Client: What surface does this antibody Fv cover? The target is a DUF1858 domain-containing protein from Trichlorobacter, possibly just one domain of it.
Target sequence: MTITLTADTSVLELVEHHPETEAVFERYTKRLGICICCECLFCSLKDVAARYELDLDELMARLNSAIESDLKESPCA
Starting Fv: VH: QVQLVQSGAEVKKPGASVKVSCKASGYGSTNPQVSWVRQAPGQGLEWMGVIKPNGSTEYAQKLQGRVTMTTDTSTSTAYMELRSLRSDDTAVYYCARPSQNTGWVWGQGTTVTVSS VL: DIQMTQSPSSLSASVGDRVTITCRASEDIDDELSWYQQKPGKAPKLLIYAATSLQTGVPSRFSGSGSGTDFTLTISSLQPEDFATYYCQQDYDLTTFGQGTKLEIK

The predicted pose of the binder on its target:
Amino acid sequence: MTITLTADTSVLELVEHHPETEAVFERYTKRLGICICCECLFCSLKDVAARYELDLDELMARLNSAIESDLKESPCA
Amino acid sequence: QVQLVQSGAEVKKPGASVKVSCKASGYGSTNPQVSWVRQAPGQGLEWMGVIKPNGSTEYAQKLQGRVTMTTDTSTSTAYMELRSLRSDDTAVYYCARPSQNTGWVWGQGTTVTVSS
Amino acid sequence: DIQMTQSPSSLSASVGDRVTITCRASEDIDDELSWYQQKPGKAPKLLIYAATSLQTGVPSRFSGSGSGTDFTLTISSLQPEDFATYYCQQDYDLTTFGQGTKLEIK
Repeated sequence: MTITLTADTSVLELVEHHPETEAVFERYTKRLGICICCECLFCSLKDVAARYELDLDELMARLNSAIESDLKESPCA
Repeated sequence: QVQLVQSGAEVKKPGASVKVSCKASGYGSTNPQVSWVRQAPGQGLEWMGVIKPNGSTEYAQKLQGRVTMTTDTSTSTAYMELRSLRSDDTAVYYCARPSQNTGWVWGQGTTVTVSS
Repeated sequence: DIQMTQSPSSLSASVGDRVTITCRASEDIDDELSWYQQKPGKAPKLLIYAATSLQTGVPSRFSGSGSGTDFTLTISSLQPEDFATYYCQQDYDLTTFGQGTKLEIK
């Protein structure tokens, strides 16, 4: 349930274990005009940041925030 | 560290076309989307459109039919062509691309003057 | 389209003053808001990204606040080099800019 992301965590690992993180990657995809999940599914977060010239700390902060927000949300019931 | 360098100033007559280039230099393994913005003298920033690396485009409705944006990924250069120029197209034309964070890195601007 | 309304349109202030500029989005744009400074004849320069984050190399007297629809740029102690025009930009759905705020020396 609680997961600590590292710079070596892959995109695939994240979206499989935390589907809510897909929305974060979609925002970056929209900004870049490049589908990160298509081109870099097996990339580590460090490699994503380097390849697309992103701030790794910001990327990881947004991913952690999405995971934490989802953990606090109750299923519709 | 990416710099965007645009082509030089242009003077055109009404009805002509102009094509502005925007070359990215510096490090980087990818060519993200490029947006184009213009600014008429004494006016604010007006978004013109965006071209994605796959060639797809979105244009401001006001300019639809008069603008074409293209890229040449082998030279890291984006192009914006505006046709059927009018005097109210006189402006500085900027290209921009995503920065490391949200927000943009901007080219130096290209002045286009349309006068009869 | 998401409309960005900036206020005020112009502002006169003295060196050392605290200045605030606001920007309102017509729709919730989360934190996808940037602030730019533009001096005559120059391209816009990024000051604040993600509503509140200071761009590297920008003096700490600049700060951003807000989320959702209401955003503020603050200059805590105005310096001579801060006289410029300021723009907000949403990049949540396409891109729109505020109309600008011209900051002039009193």

Consultant: It covers the arginine-rich end of a helix, the loop that follows, and a nearby acidic loop leading into another helix. All structures and binding effects here are computed estimates, with no experimental test behind them. Numbering is sequential along each chain; H: and L: mark the heavy and light chains, and target residues have no prefix.

At the start, CDR-H1 and CDR-H2 lie against target K30 through I34, while CDR-H3 touches R31, L32 and E53 through D55. In CDR-L1, L:E32 forms a salt bridge with R27, and L:D31 with R62.

Client: What does H:S99→R/H:N101→S in CDR-H3 do?

Consultant: This mutant ranks better and becomes the working design. H:S99 only grazes R31 and E53, and the arginine finds no stable partner. H:N101 makes a backbone hydrogen bond to R31, whereas serine just brushes R31 and E58. Other contacts disappear, including H:Y27 against E53, so the contacts leave the gain unexplained.

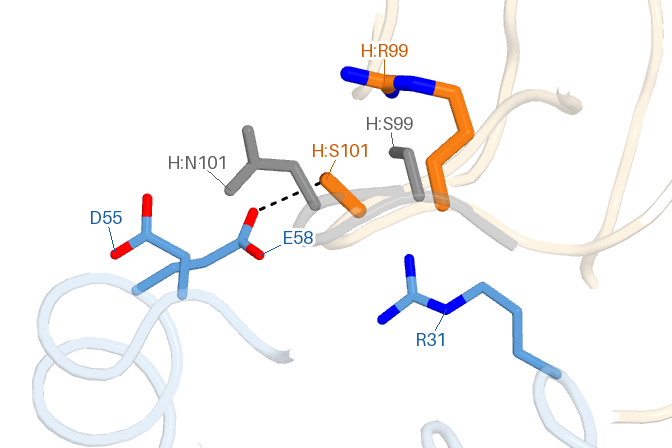
H:S99→R/H:N101→S near R31, D55 and E58, with old side chains gray, new ones orange and target residues blue. These views use one predicted model apiece and draw its polar contacts as dashes; only those that persist from model to model count as bonds in the text.

Client: And H:T102→I/L:Y92→S?

Consultant: It ranks far worse. H:T102 in CDR-H3 skims R31, while L:Y92 in CDR-L3 now rests on R27 with a backbone hydrogen bond. The mutant has no reliable pose, so I cannot separate the greasier isoleucine from the missing ring.

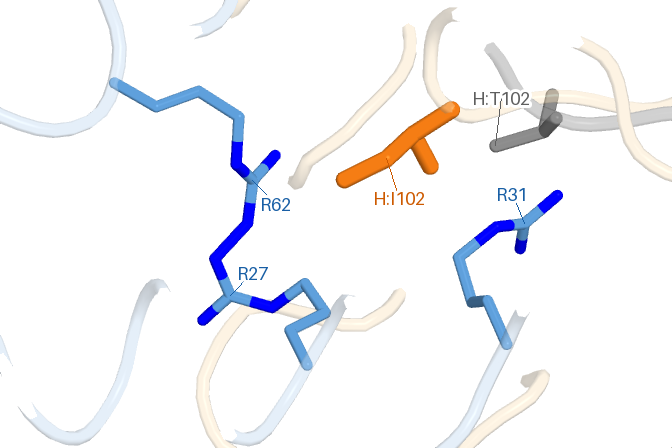
H:T102→I with target R27, R31 and R62.

Client: What about L:Y92→T alone?

Consultant: That is expected to help, and it carries forward. The tyrosine's contacts with R27 give way to a backbone hydrogen bond to R31, and the Fv shifts. H:T30 meets L32 and I34, and H:N31 bonds to the L32 backbone, while H:Q33 and H:P98 leave L32. The ring appears dispensable; a smaller residue may let the Fv settle differently.

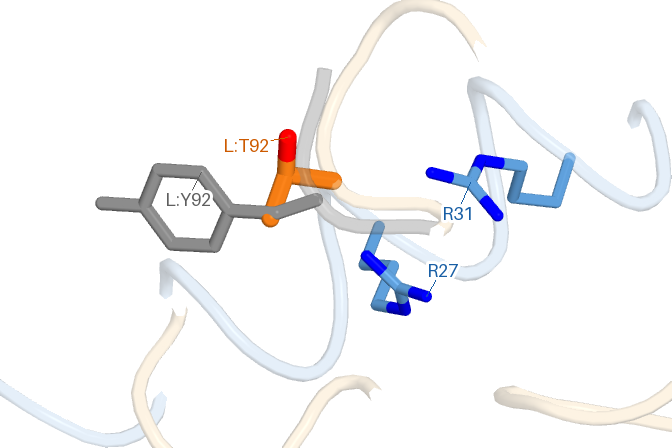
L:Y92→T near R27 and R31, with the old binder overlaid on the new pose.

Client: How does H:P98→W fare?

Consultant: It is predicted to weaken binding greatly. This CDR-H3 proline lies against R31, and with tryptophan no dependable pose emerges. Either crowding or the loss of proline's backbone constraint could be responsible.

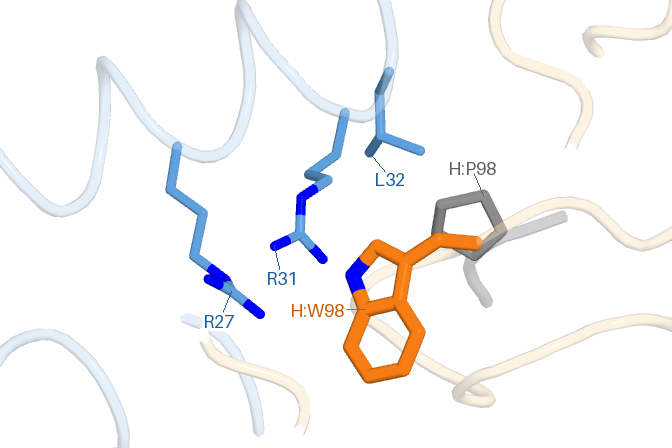
H:P98→W near R27, R31 and L32, overlaid on the earlier design's pose.

Client: And the smaller H:P98→V?

Consultant: Valine also ranks far worse. Again, proline's fit against R31 gives way to an uncertain pose. Valine is close to proline in size, so the ring's shape or rigidity probably matters more than bulk.

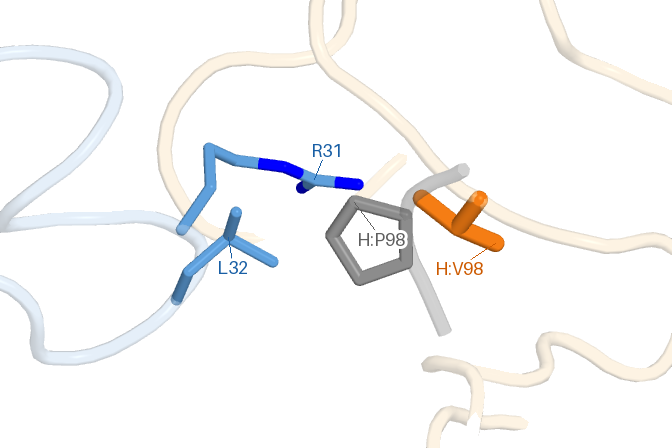
H:P98→V beside target R31 and L32.

Client: What happens with H:P53→A in CDR-H2?

Consultant: It is expected to hurt badly. Proline sits against K30 and G33, whereas alanine holds no lasting contact. CDR-H1 loses its backbone bonds to R51 and L32, and new CDR-H3 bonds to R31 and E58 apparently do not compensate. Having no side chain, G33 allows a close approach, which the proline ring seems to exploit.

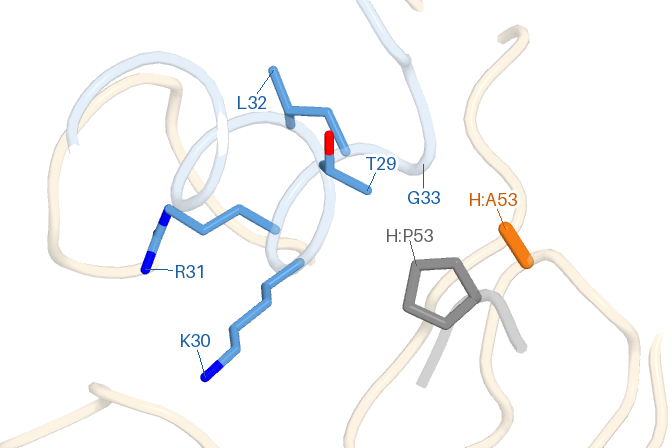
H:P53→A with target T29 through G33.

Client: How about H:N54→D/L:E32→Y?

Consultant: The pair is predicted to strengthen binding and joins the working design. H:54 in CDR-H2 has no persistent contact either way. L:E32 gives up its R27 salt bridge, but tyrosine packs against both R27 and R62, and L:D91 gains a salt bridge to R27. H:S29 lets go of R51, and H:T30 of L32. Aromatic rings suit arginine's flat, charged end, making the tyrosine a plausible contributor, though neither edit is isolated.

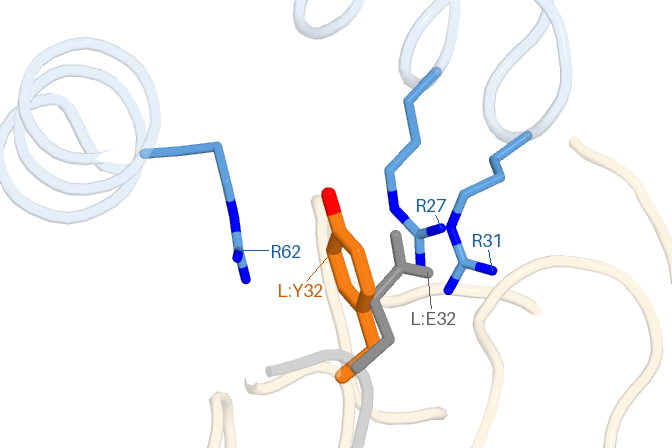
L:E32→Y among target R27, R31 and R62.

Client: What of H:K52→R/H:Q100→Y?

Consultant: This one ranks far worse. Neither lysine nor arginine at H:52 in CDR-H2 engages the target steadily. H:Q100 in CDR-H3, however, now hydrogen-bonds to Y28 and the D55 backbone while nestling against Y28, L54, D55 and E58. Tyrosine keeps Y28 and E58 and adds a backbone bond to R31, but loses glutamine's hydrogen bonds, a likely cost.

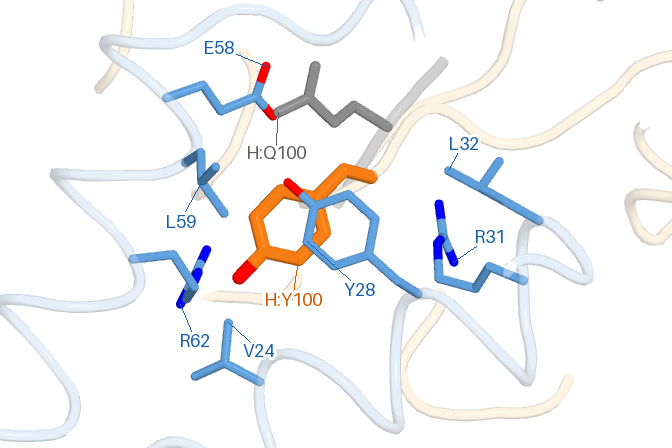
H:Q100→Y with surrounding target residues, including Y28, R31 and E58.

Client: And H:Q100→Y/H:T102→G?

Consultant: Predicted binding weakens sharply. The pose moves, and tyrosine lies on L32 and L54 with a backbone bond to R31, in place of glutamine's bonds to Y28 and D55. H:102 is marginal as either residue. CDR-H1 also loses H:P32 against L32 and H:Q33 against R31, so the disturbance reaches beyond the edited loop.

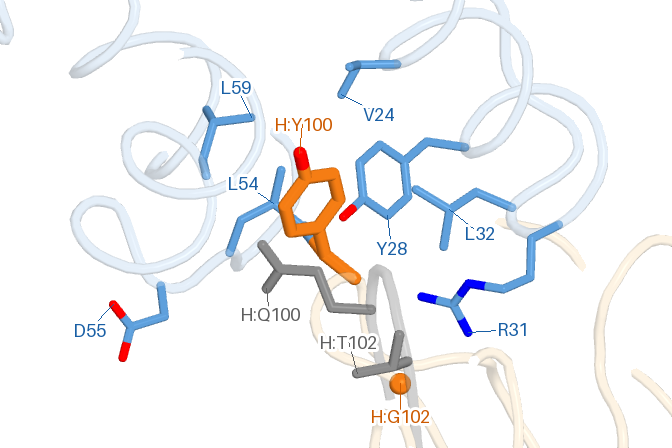
H:Q100→Y/H:T102→G near target Y28, R31, L32, L54 and D55.

Client: What about H:G28→T/H:Q100→Y?

Consultant: It ranks worse. Threonine in CDR-H1 grazes E53, where glycine has no firm contact, and H:S29 and H:T30 regain R51 and L32. Tyrosine covers the same residues as glutamine but lacks its hydrogen bonds, which may outweigh those gains.

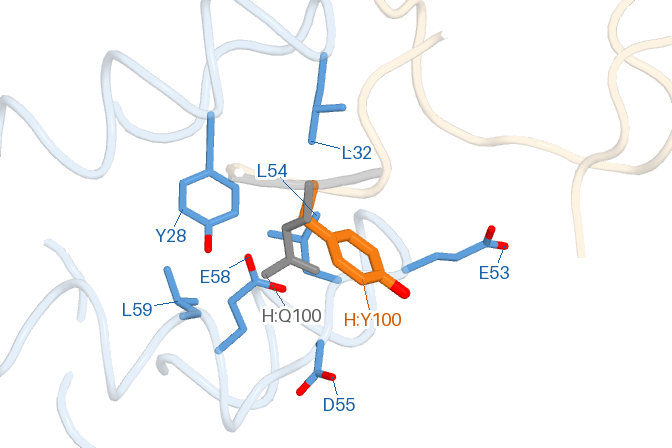
H:Q100→Y with nearby target residues, including Y28, L54, D55 and E58.

Client: How does H:P53→Y/L:D31→N do?

Consultant: It is expected to hurt. Tyrosine keeps proline's contacts with K30 and G33 and adds T29, but H:P32 and H:Q33 come away from L32 and R31. Neutral asparagine reduces the R62 salt bridge to a hydrogen bond. Either the displaced CDR-H1 or the lost charge could account for the drop.

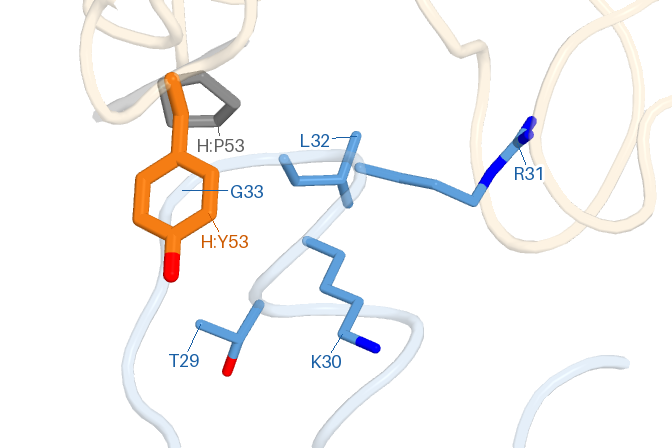
H:P53→Y beside target T29 through G33.

Client: And H:R99→K/H:Q100→N?

Consultant: These edits rank far worse, conservative as they look. H:R99 now forms a salt bridge with E58, which lysine fails to keep. Asparagine retains L54 and D55, including the backbone bond, but loses Y28 and E58. H:T102 picks up bonds to E58, apparently not enough. Both replacements are shorter, so reach may matter, though their effects cannot be separated.

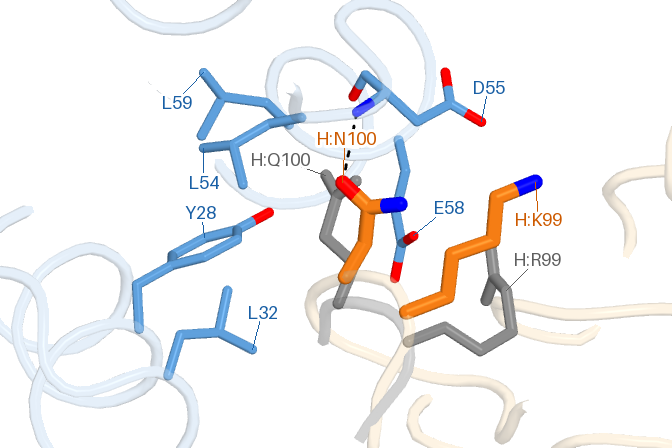
H:R99→K/H:Q100→N near target Y28, L54, D55 and E58.

Client: What does H:S101→R/L:D91→G give?

Consultant: A large predicted weakening of binding, and no trustworthy pose. In the working design, H:S101 touches Y28, hydrogen-bonds to R62 and has a backbone bond to R27. L:D91 in CDR-L3 forms salt bridges with R27 and R31, plus a backbone bond to R27. Adding positive charge and removing negative charge both seem ill-suited to this arginine cluster.

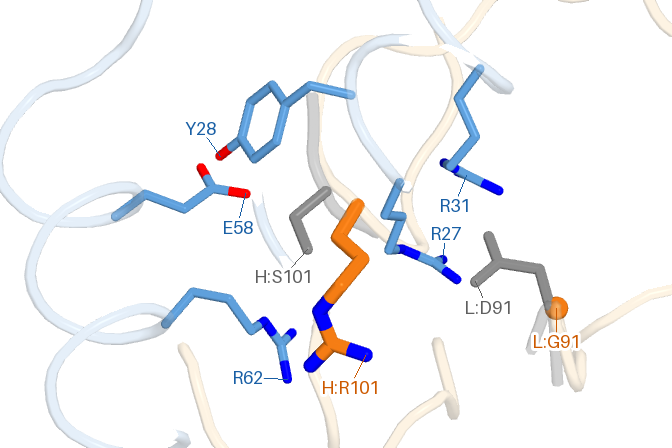
H:S101→R/L:D91→G near R27, Y28, R31, E58 and R62, overlaid on the earlier design's pose.

Client: What about H:Y27→F/L:D91→Y?

Consultant: The mutant ranks far worse. H:Y27 in CDR-H1 rests on E53 and loses only its hydroxyl, while L:D91 loses the charge that pairs with R27 and R31. I suspect the aspartate, but no convincing pose emerges and neither edit is isolated.

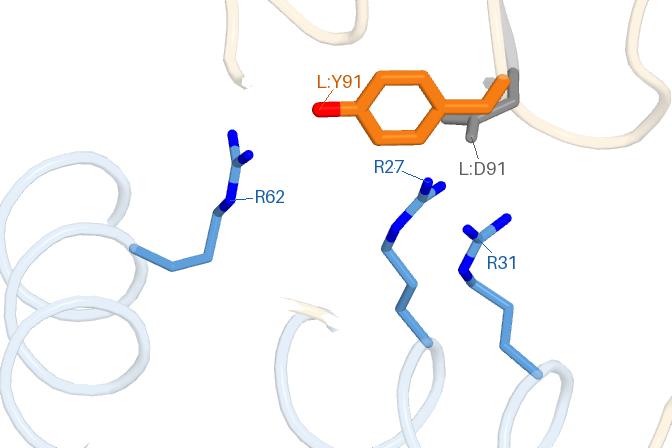
L:D91→Y near R27, R31 and R62, overlaid on the earlier design's pose.

Client: What does H:Q100→Y do by itself?

Consultant: Alone, it is expected to hurt greatly. Tyrosine still lies against Y28, L54, D55 and E58, but the hydrogen bonds to Y28 and the D55 backbone vanish. The site therefore seems to need glutamine's amide, and this edit could explain the losses in the paired mutants containing it. The milder loss with H:G28→T suggests that threonine partly offsets it.

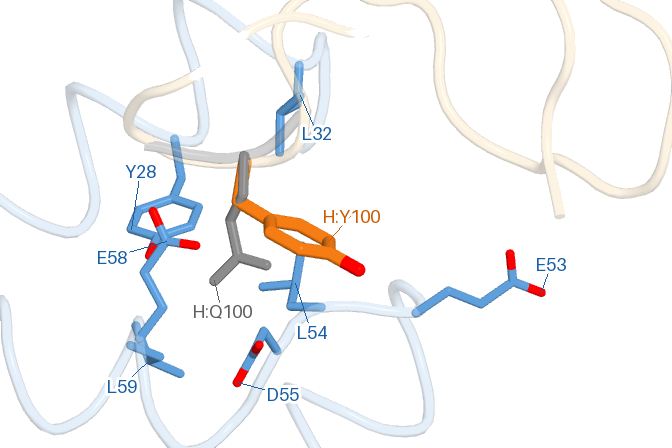
H:Q100→Y amid target residues including Y28, L54, D55 and E58.

Client: How about H:P32→F/L:D31→Q?

Consultant: It ranks far worse. Phenylalanine in CDR-H1 touches L32 as proline does. Glutamine trades the R62 salt bridge for hydrogen bonds to R62 and S65, and L:Y32 slips off R62. CDR-H3 gains backbone bonds to R31, but a looser hold on R62 or the missing proline may cost more.

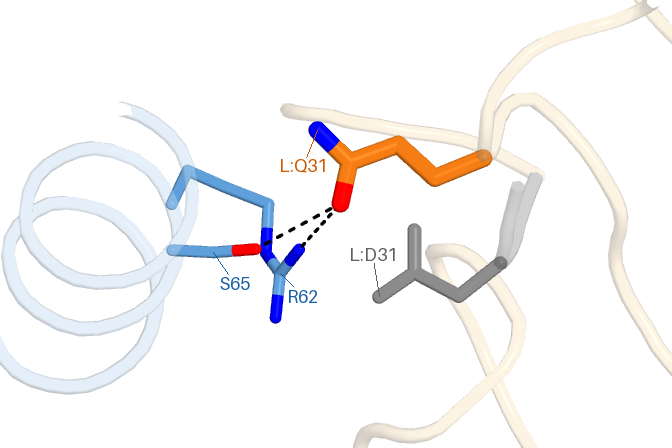
L:D31→Q with target R62 and S65.

Client: And H:P32→I/L:Y32→R?

Consultant: That is predicted to weaken binding severely. Isoleucine preserves the L32 contact, but arginine replaces the ring lying on R27 and R62 with a positive charge close to R27. The pose shifts: L:D31 pairs with R27, H:Q33 leaves R31 and H:P53 leaves K30. Repulsion is a reasonable explanation, though losing proline may contribute.

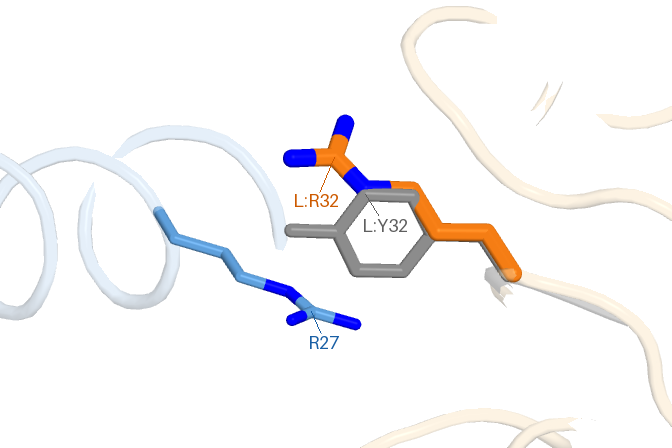
L:Y32→R near R27, with the old binder overlaid on the new pose.

Client: What does H:P98→V do in the present working design?

Consultant: It ranks far worse here too. Valine touches R31 and L32 just as proline does, yet H:Q100 loses Y28 and H:P32 loses L32. This fits the idea that proline shapes CDR-H3 so that its neighbors can reach their partners.

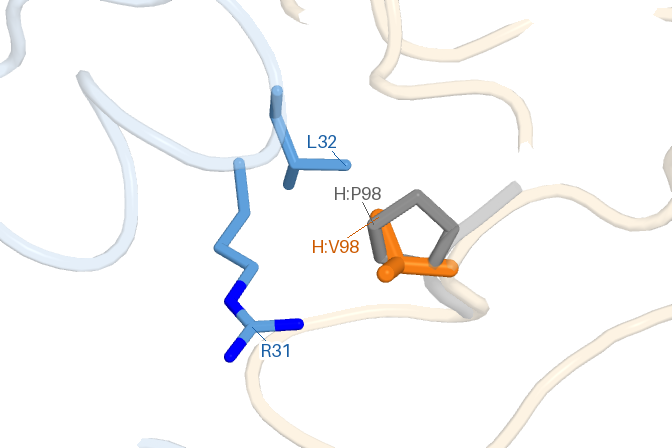
H:P98→V against target R31 and L32.

Client: Which design comes out best overall?

Consultant: The one carrying H:N54→D/H:S99→R/H:N101→S/L:E32→Y/L:Y92→T. It ranks far better than the start, with moderate confidence in its predicted interface.
Final Fv: VH: QVQLVQSGAEVKKPGASVKVSCKASGYGSTNPQVSWVRQAPGQGLEWMGVIKPDGSTEYAQKLQGRVTMTTDTSTSTAYMELRSLRSDDTAVYYCARPRQSTGWVWGQGTTVTVSS VL: DIQMTQSPSSLSASVGDRVTITCRASEDIDDYLSWYQQKPGKAPKLLIYAATSLQTGVPSRFSGSGSGTDFTLTISSLQPEDFATYYCQQDTDLTTFGQGTKLEIK

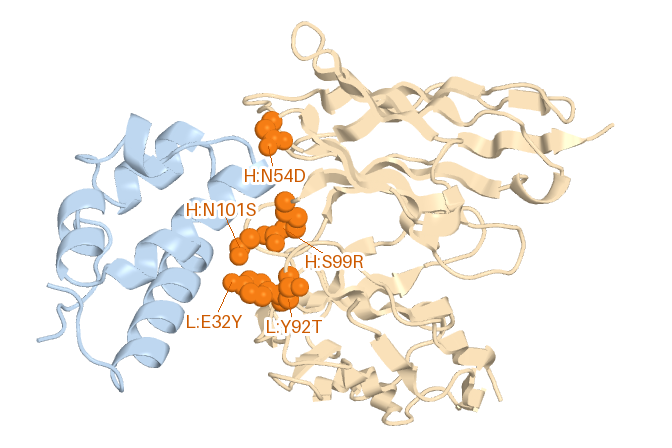
The final complex, with the target pale blue, the binder pale orange and side chains that differ from the start as orange spheres.

Client: So what does this target want from a binder?

Consultant: The predictions favor acidic and aromatic partners for its arginines: L:D91 for R27 and R31, L:D31 for R62, and L:Y32 against R27 and R62. Small polar H:S101 fits beside them, and threonine is preferred to tyrosine at L:92. Near Y28, D55 and E58, they favor glutamine's reach and hydrogen bonding at H:100, with H:R99 pairing with E58. Along K30 through G33, they favor compact prolines at H:98 and H:53, and perhaps H:32, with H:Q33 bonding to the R31 backbone.

The evidence is firmest for H:P98, H:P53, H:Q100 and L:T92, where single edits isolate the effect; the rest leans on paired edits and modelled contacts. The predictions argue against replacing those prolines, putting tyrosine at H:100, removing the light-chain aspartates or bringing positive charge up to the target's arginines.